Scientist: The target is DNA gyrase inhibitor 2 from Dickeya dadantii.

Target sequence: MTLRFDVAPPKKVHCLRVIGPYYQSVPDGFQKLMAWSQEQQLPWTETLAFYWDDPSETEQDQLRADVALVLPEGTAIGENTLGVREETVPGGLFAVLHTIVSNGEFAKAWNELYDLIAQNGYKPARGICFESYLCDGSSGNWEIEIWQSVDPNDGAQ

Starting minibinder: MSKFKLSEEAKEKIIKRLEKAGIVMSEEFLELLKKYSEEEVNGVEAAIELFKQLKKLIKENSGGDEEKEEELYWVLFQGFFIFMEAMQEQQRRQ

The two are predicted to dock like this:
Amino acid sequence: MTLRFDVAPPKKVHCLRVIGPYYQSVPDGFQKLMAWSQEQQLPWTETLAFYWDDPSETEQDQLRADVALVLPEGTAIGENTLGVREETVPGGLFAVLHTIVSNGEFAKAWNELYDLIAQNGYKPARGICFESYLCDGSSGNWEIEIWQSVDPNDGAQ
Amino acid sequence: MSKFKLSEEAKEKIIKRLEKAGIVMSEEFLELLKKYSEEEVNGVEAAIELFKQLKKLIKENSGGDEEKEEELYWVLFQGFFIFMEAMQEQQRRQ
Repeated sequence: MTLRFDVAPPKKVHCLRVIGPYYQSVPDGFQKLMAWSQEQQLPWTETLAFYWDDPSETEQDQLRADVALVLPEGTAIGENTLGVREETVPGGLFAVLHTIVSNGEFAKAWNELYDLIAQNGYKPARGICFESYLCDGSSGNWEIEIWQSVDPNDGAQ
Repeated sequence: MSKFKLSEEAKEKIIKRLEKAGIVMSEEFLELLKKYSEEEVNGVEAAIELFKQLKKLIKENSGGDEEKEEELYWVLFQGFFIFMEAMQEQQRRQ
């Protein structure tokens, strides 16, 4: 597990909104989005998930997320009948945790990221957070990066 | 697009991942993978059908237990990613 801080440029993504329990809606959404991308012959270089609601505060059937693909720059976009949107993720300073997730314990990885952000003199910024899926899962674990926009703490020295 | 034929390597990765999670694979699912490894198929249609069969396996292996279903759904997602990566790799080599 490795923490880093990156200043990243804006990132164009093609995303699909999903609603429901995340463990169902996110994989179901990726199936639809990837089928759409394959149908258009649009290869992807990154797979991202954005989570907009906290499961402890929002009913399972109302949880909102976006599943997203990053396509190569200059990729031509075909007709869009699925409701896929093109959005730009703002650039800026991010805390990035590269980690391995076992048994679907993604919440644990996020909690660890937030602890590390605080320990390193930063705080979560209002803005963007997402998961990036890096491996094919053949090891039985998810290799991921977790990205959170951050600001320096006042008086962090 | 496109014609796609599942490599034996990718087929084995999917099977091993599901076995490691304790999933008992149905004859229907194994026949589907065999078909995809022996014939050229439409990749998009194959991905859709594979995902449906993975969901059926999860339901069969969870026995209606929601906690087990959630755990196994992440395994389904990994199996699907293995399949899609194999398809993307084949496209890059064409």

Colleague: Structures and outcomes here are computed rather than measured, with each verdict on binding drawn from a predicted interface.

Scientist: What does M1->G do, in the binder's opening loop?

Colleague: It leaves the modelled chance of binding about the same. Methionine only grazes target Q38 and Q41, while glycine hydrogen-bonds through its backbone to target E39. That side chain seems dispensable, and the starting sequence remains the working design.

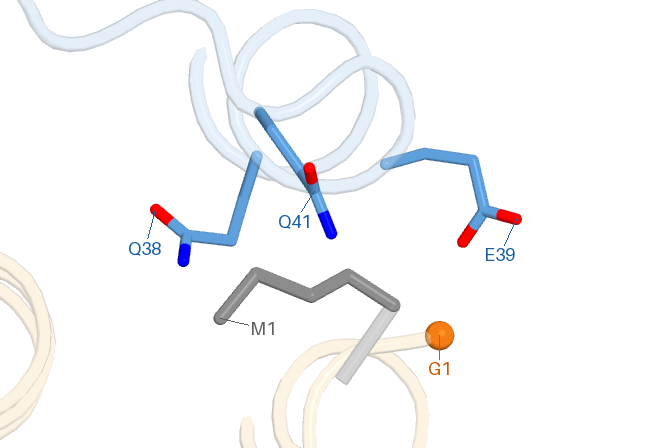
M1->G near target Q38, E39 and Q41, with the old side chain gray, the new residue orange and target residues blue. Each close-up shows one of several predicted models, with close polar atoms joined by dashes; the text follows the consensus of the predictions, so the two can differ.

Scientist: And E85->F/M87->W/Q91->L, in helix 4?

Colleague: Binding is about as likely, by the model, so none is kept. Binder F85 newly reaches target W44 and D136, and W87 adds a backbone hydrogen bond to target Q38. L91 trades glutamine's bond with Q38 for contact with target Q41. Gains and losses may cancel.

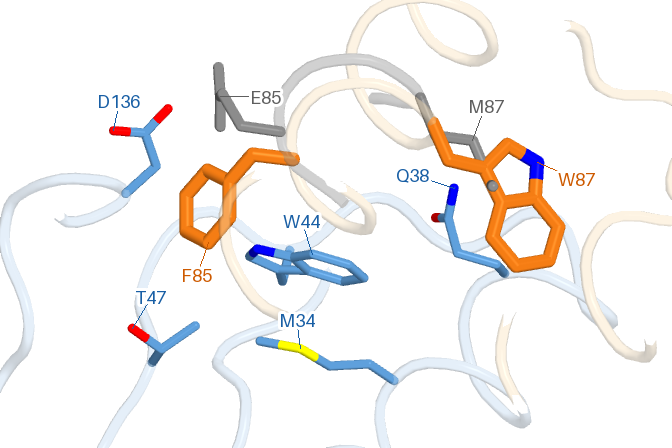
E85->F/M87->W with target M34, Q38, W44, T47 and D136.

Scientist: What about Q78->W/I82->R, on the same helix?

Colleague: That variant is less likely to bind, by the model, and is dropped. Binder W78 retains the hydrogen bond to target N141's backbone. R82 bonds to the backbone of target L134, C135 and G137, a loop isoleucine only skims. These added contacts don't explain the decline.

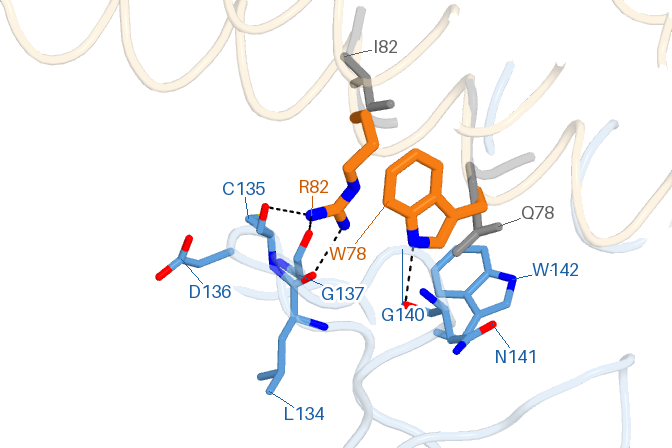
Q78->W/I82->R with target L134, C135, G137, N141 and W142.

Scientist: How does F77->I fare, midway along helix 4?

Colleague: The predicted outlook is unchanged, so F77 stays. Isoleucine loses target V26 but still meets P27, F30 and W142, suggesting that this hydrophobic patch doesn't require an aromatic partner.

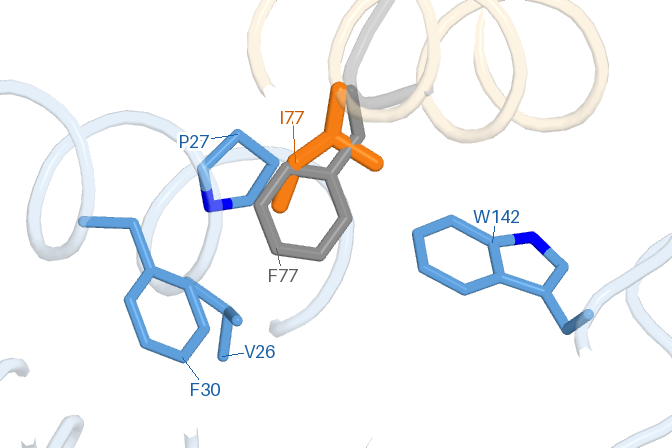
F77->I with target V26, P27, F30 and W142.

Scientist: And F80->W, one turn along?

Colleague: The model makes binding less likely, and F80 stays. Tryptophan extends from target Q31 to F30 and M34, but binder F81 loses target Y133 and W142, and binder Q88 loses its bond to target W44's backbone. The larger ring may unseat its neighbours.

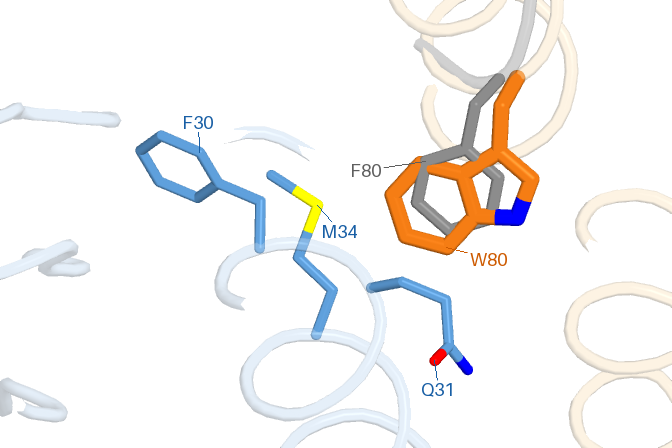
F80->W with target F30, Q31 and M34.

Scientist: What happens with Q91->N, near the end of helix 4?

Colleague: Binding is predicted to be about equally likely, so it isn't adopted. The shorter amide still hydrogen-bonds to target Q38, although binder Q88 loses its bond to target W44.

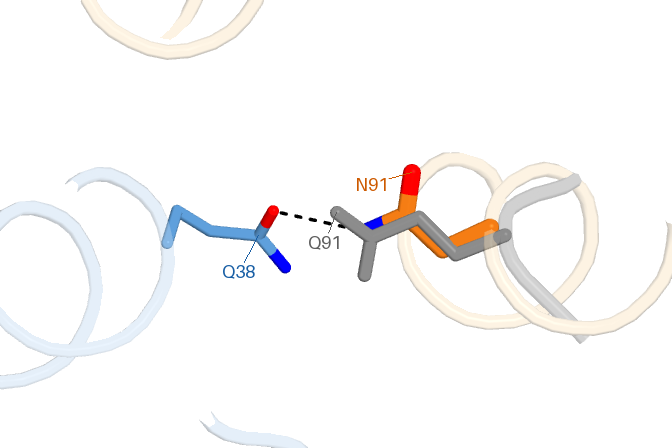
Q91->N with target Q38.

Scientist: And F51->L/Q88->N, in helices 3 and 4?

Colleague: This variant is far less likely to bind, by the model, and is discarded. Binder L51 keeps target Q31 but loses the ring's contacts with P27 and D28. Binder N88 still bonds to target W44's backbone, but no longer to Q38. Shorter reach could matter at either position.

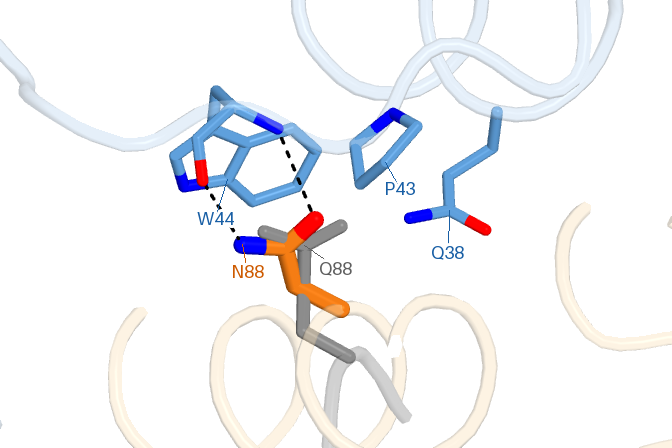
Q88->N with target Q38, P43 and W44.

Scientist: What does E70->L do, early in helix 4?

Colleague: It lowers the predicted likelihood of binding, so E70 stays. Both side chains lie against target Y23. Binder W74 loses that tyrosine, but it also does so in neutral variants, leaving the cause unclear.

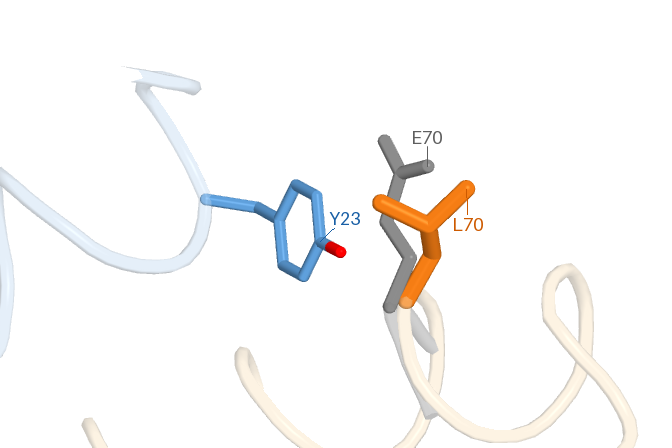
E70->L with target Y23.

Scientist: How about Q53->Y/Q88->K/Q91->N, across helices 3 and 4?

Colleague: By the model, it is slightly less likely to bind, and isn't kept. Binder position 53 has no lasting target contact either way, and N91 preserves the bond to target Q38. Binder K88 holds target W44 but gives up Q38, a plausible cost since Q91->N alone is neutral.

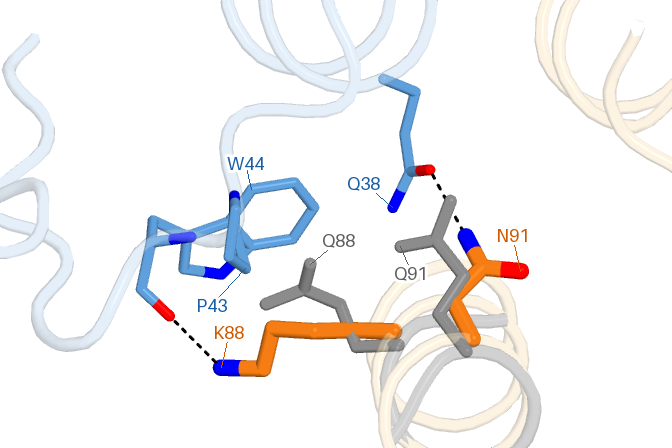
Q88->K/Q91->N with target Q38, P43 and W44.

Scientist: And V44->L/F51->R/Y73->Q, on those same helices?

Colleague: Predicted binding becomes far less likely, so all are rejected. Binder L44 shifts from target Q38 and E39 to A35. R51 forms a salt bridge with target D28, while binder K55 loses its own. Q73 keeps only target Y23, losing Q24, P27 and a hydrogen bond to D28. Stripping both rings from target P27 may hurt, as proline stacks well against aromatics, but no mutation is isolated.

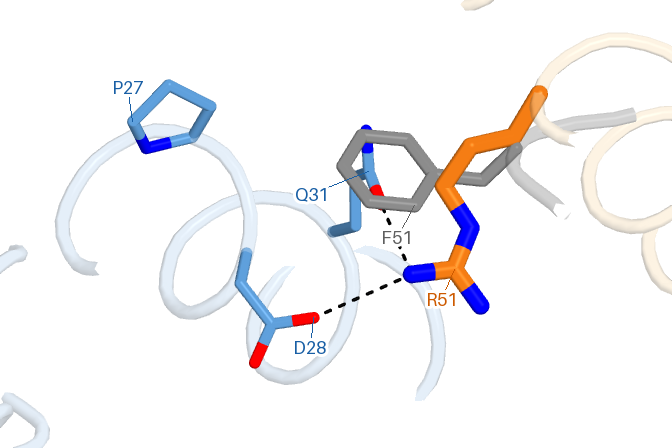
F51->R with target P27, D28 and Q31.

Scientist: What comes of K55->R/F77->W, also in helices 3 and 4?

Colleague: The model finds binding about as likely as before, and the working design stands. Binder R55 only brushes target D28, where lysine forms a salt bridge. W77 adds target Y133, while binder F81 loses target Y133 and T47, so the extra bulk may just redistribute packing.

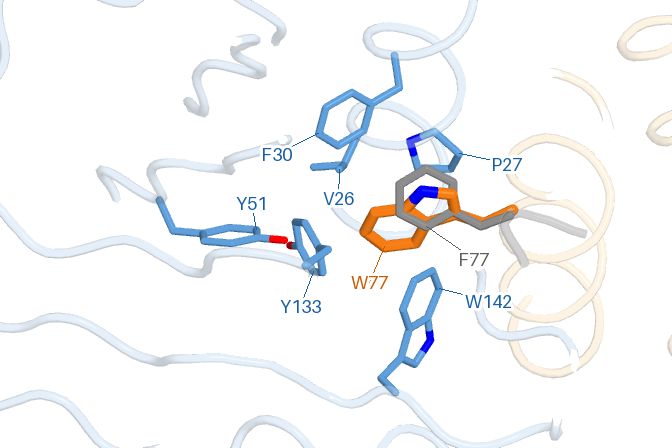
F77->W with target V26, P27, F30, Y133 and W142.

Scientist: And I82->K/Q88->T, both in helix 4?

Colleague: That pair is far less likely to bind in the prediction, and is set aside. Binder K82 gains a bond to target G137's backbone. T88 loses glutamine's bonds to target Q38 and W44, and binder Q91 also loses its bond to Q38. Threonine is probably too short to span that site, and it suits helices less well.

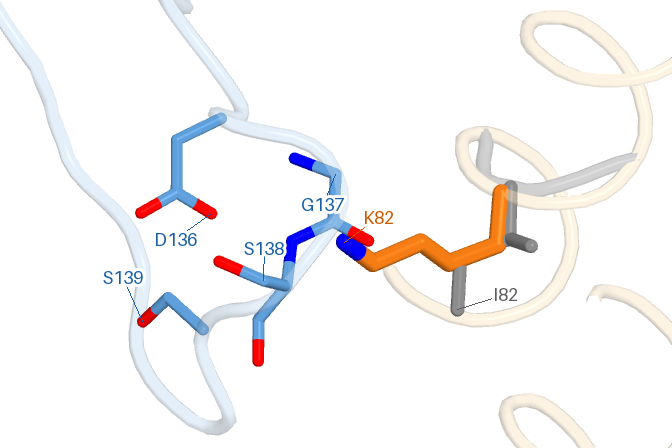
I82->K with target D136, G137, S138 and S139.

Scientist: What about M1->S/E66->F/Q91->S, in the opening loop and helix 4?

Colleague: The computed chance of binding hardly moves, and none carries forward. Binder S1 stays marginal, F66 only grazes target Y23, and S91 preserves the hydrogen bond to target Q38. These peripheral positions appear tolerant.

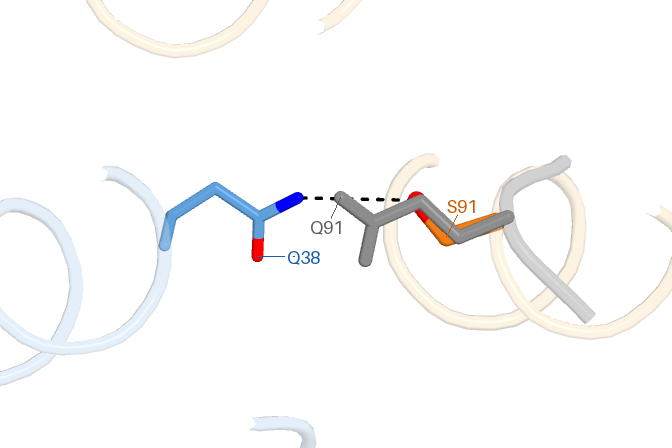
Q91->S with target Q38.

Scientist: And F51->Y/F77->M/M87->W, across helices 3 and 4?

Colleague: This variant is more likely to bind, by the model, and becomes the working design. Binder Y51 keeps the ring contacts with target P27, D28 and Q31, while its hydroxyl adds hydrogen bonds to D28 and the backbone of P27 and D28. Flexible M77 covers phenylalanine's patch and reaches target Y133. W87 rests on target Q38 as methionine does, and binder F80 gains target M34. This variant alone can't apportion the credit.

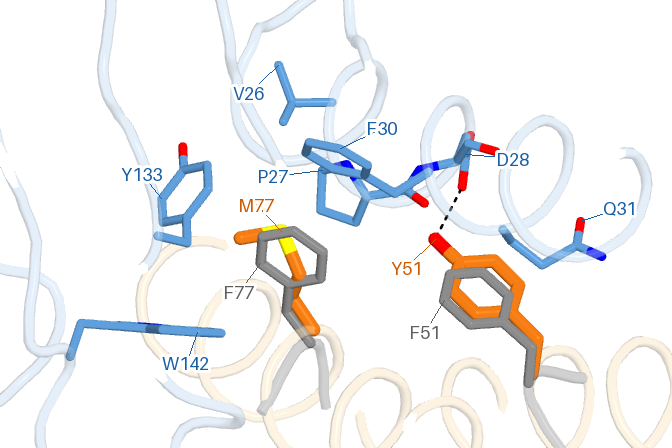
F51->Y/F77->M with target P27, D28, F30, Q31, Y133 and W142.

Scientist: How does K13->Q/Q91->L fare, in helices 1 and 4?

Colleague: Modelled binding is slightly less likely, so neither is kept. Binder position 13 touches target S138 either way. L91 cannot replace glutamine's hydrogen bond to target Q38 and finds little packing, while binder K20 loses its bond to target S139. Either loss might contribute.

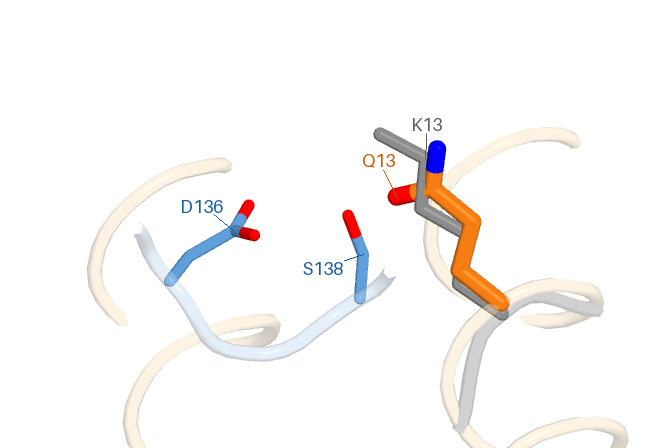
K13->Q with target D136 and S138.

Scientist: What does the reversal M77->F do?

Colleague: It makes binding less likely, by the model, so M77 stays. Phenylalanine keeps target V26, P27, F30 and W142, but binder positions 77 and 81 both lose target Y133, and binder F80 loses target M34. This isolates a benefit of methionine here, perhaps because its flexibility lets neighbouring rings settle.

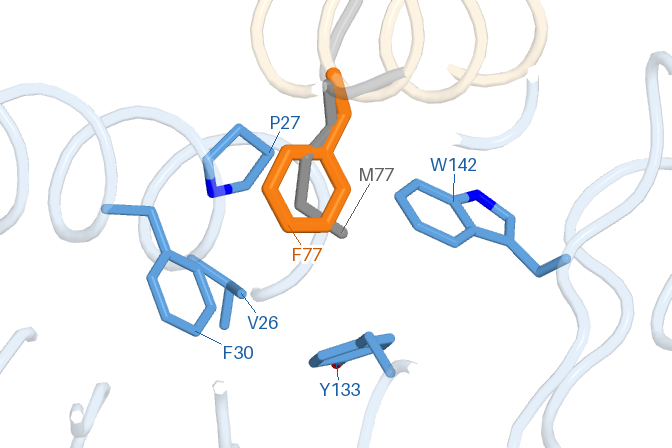
M77->F with target V26, P27, F30, Y133 and W142.

Scientist: And M77->F/Q91->N together?

Colleague: The prediction is again that binding is less likely, and the working design holds. Binder N91 scarcely reaches target Q38, which glutamine bonds to. F77 does meet target Y133 this time, so that contact can't explain both results. Binder F80 loses target M34 in both, a more consistent candidate.

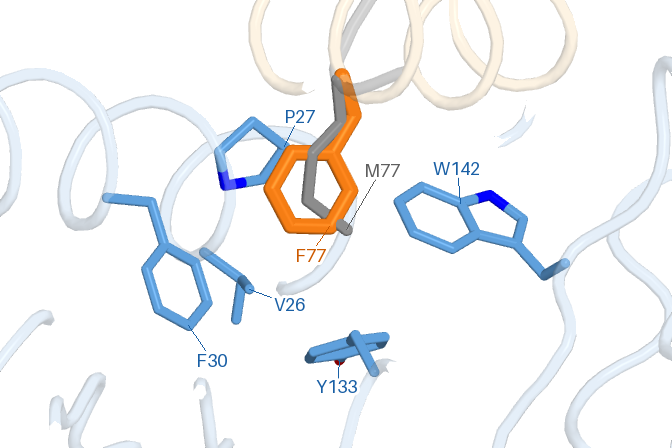
M77->F amid target V26, P27, F30, Y133 and W142.

Scientist: What about Q78->H, in helix 4?

Colleague: It is slightly more likely to bind, by the model, and joins the working design. Glutamine here touches target G137 and W142, whereas histidine lies against N141 and W142. Binder F81 also gains target C135. A compact polar ring may fit this edge a little better.

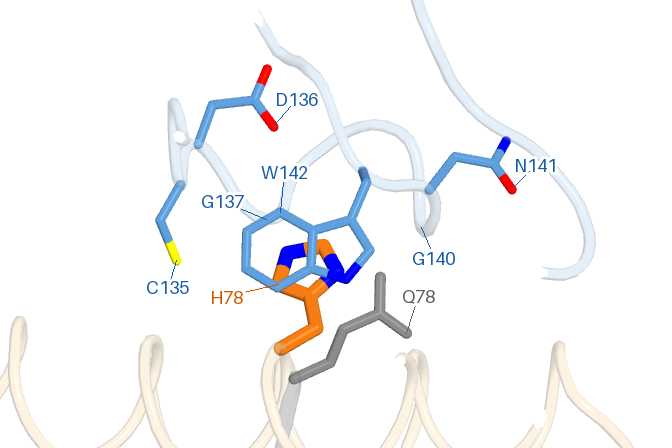
Q78->H with target C135, G137, N141 and W142.

Scientist: And K68->L/Q91->L, at opposite ends of helix 4?

Colleague: The model rates binding more likely, and both carry forward. Binder position 68 makes no lasting target contact either way. L91 exchanges the bond to target Q38 for packing against Q41 and P43. Binder G43 and V44 now engage target Q38, and binder W87 reaches target W44. That rearrangement may help, but earlier variants containing L91 are neutral or slightly unfavorable, so it can't take sole credit.

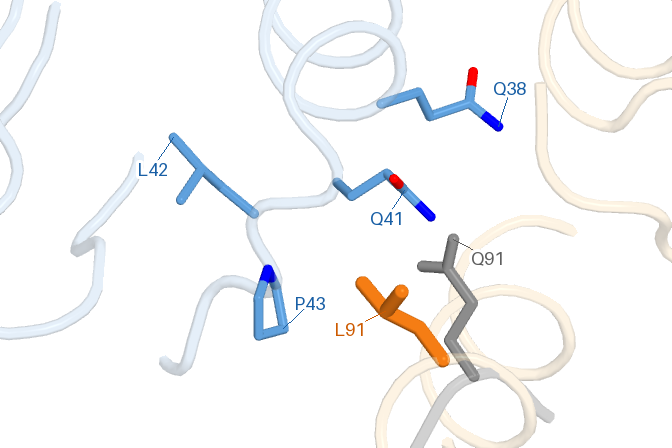
Q91->L with target Q38, Q41, L42 and P43.

Scientist: Which design comes out best overall?

Colleague: The one carrying F51->Y/K68->L/F77->M/Q78->H/M87->W/Q91->L. By the model, it is far more likely to bind than the start, and its interface is confidently predicted.

Final sequence: MSKFKLSEEAKEKIIKRLEKAGIVMSEEFLELLKKYSEEEVNGVEAAIELYKQLKKLIKENSGGDEELEEELYWVLMHGFFIFMEAWQEQLRRQ

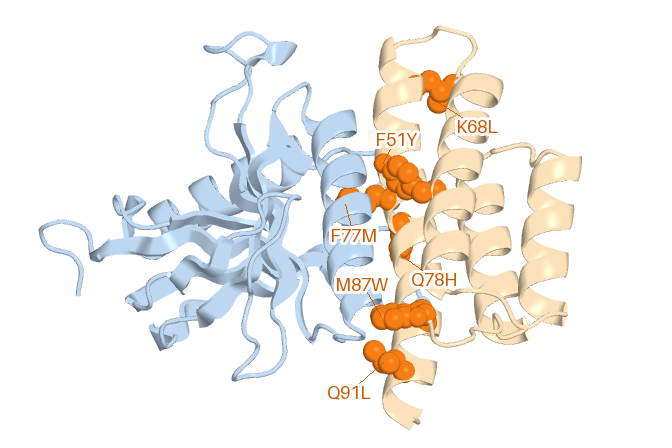
The final complex, with the target pale blue, the binder pale orange and side chains that differ from the start as orange spheres.

Scientist: So what does this target want from a binder?

Colleague: The predictions favor a hydrophobic face on helix 4. Binder W74, M77, F80, F81 and M84 cover a surface running from target Y23 through F30, W142 and M34 to W44. Methionine is preferred to phenylalanine at 77, and histidine slightly to glutamine at 78.

Around that core, they favor binder Y51, offering a ring and hydroxyl to target P27 and D28, with binder K55 pairing with that aspartate and Y73 resting on target Y23. Binder position 88 seems to need glutamine's length and polarity beside target W44, while binder W87 and L91 suit the nearby rim in combination.

They argue against tryptophan at binder position 80 and leucine at 70. With less certainty, because those mutations come in groups, they also discourage shortening 88 or removing the rings at 51 and 73.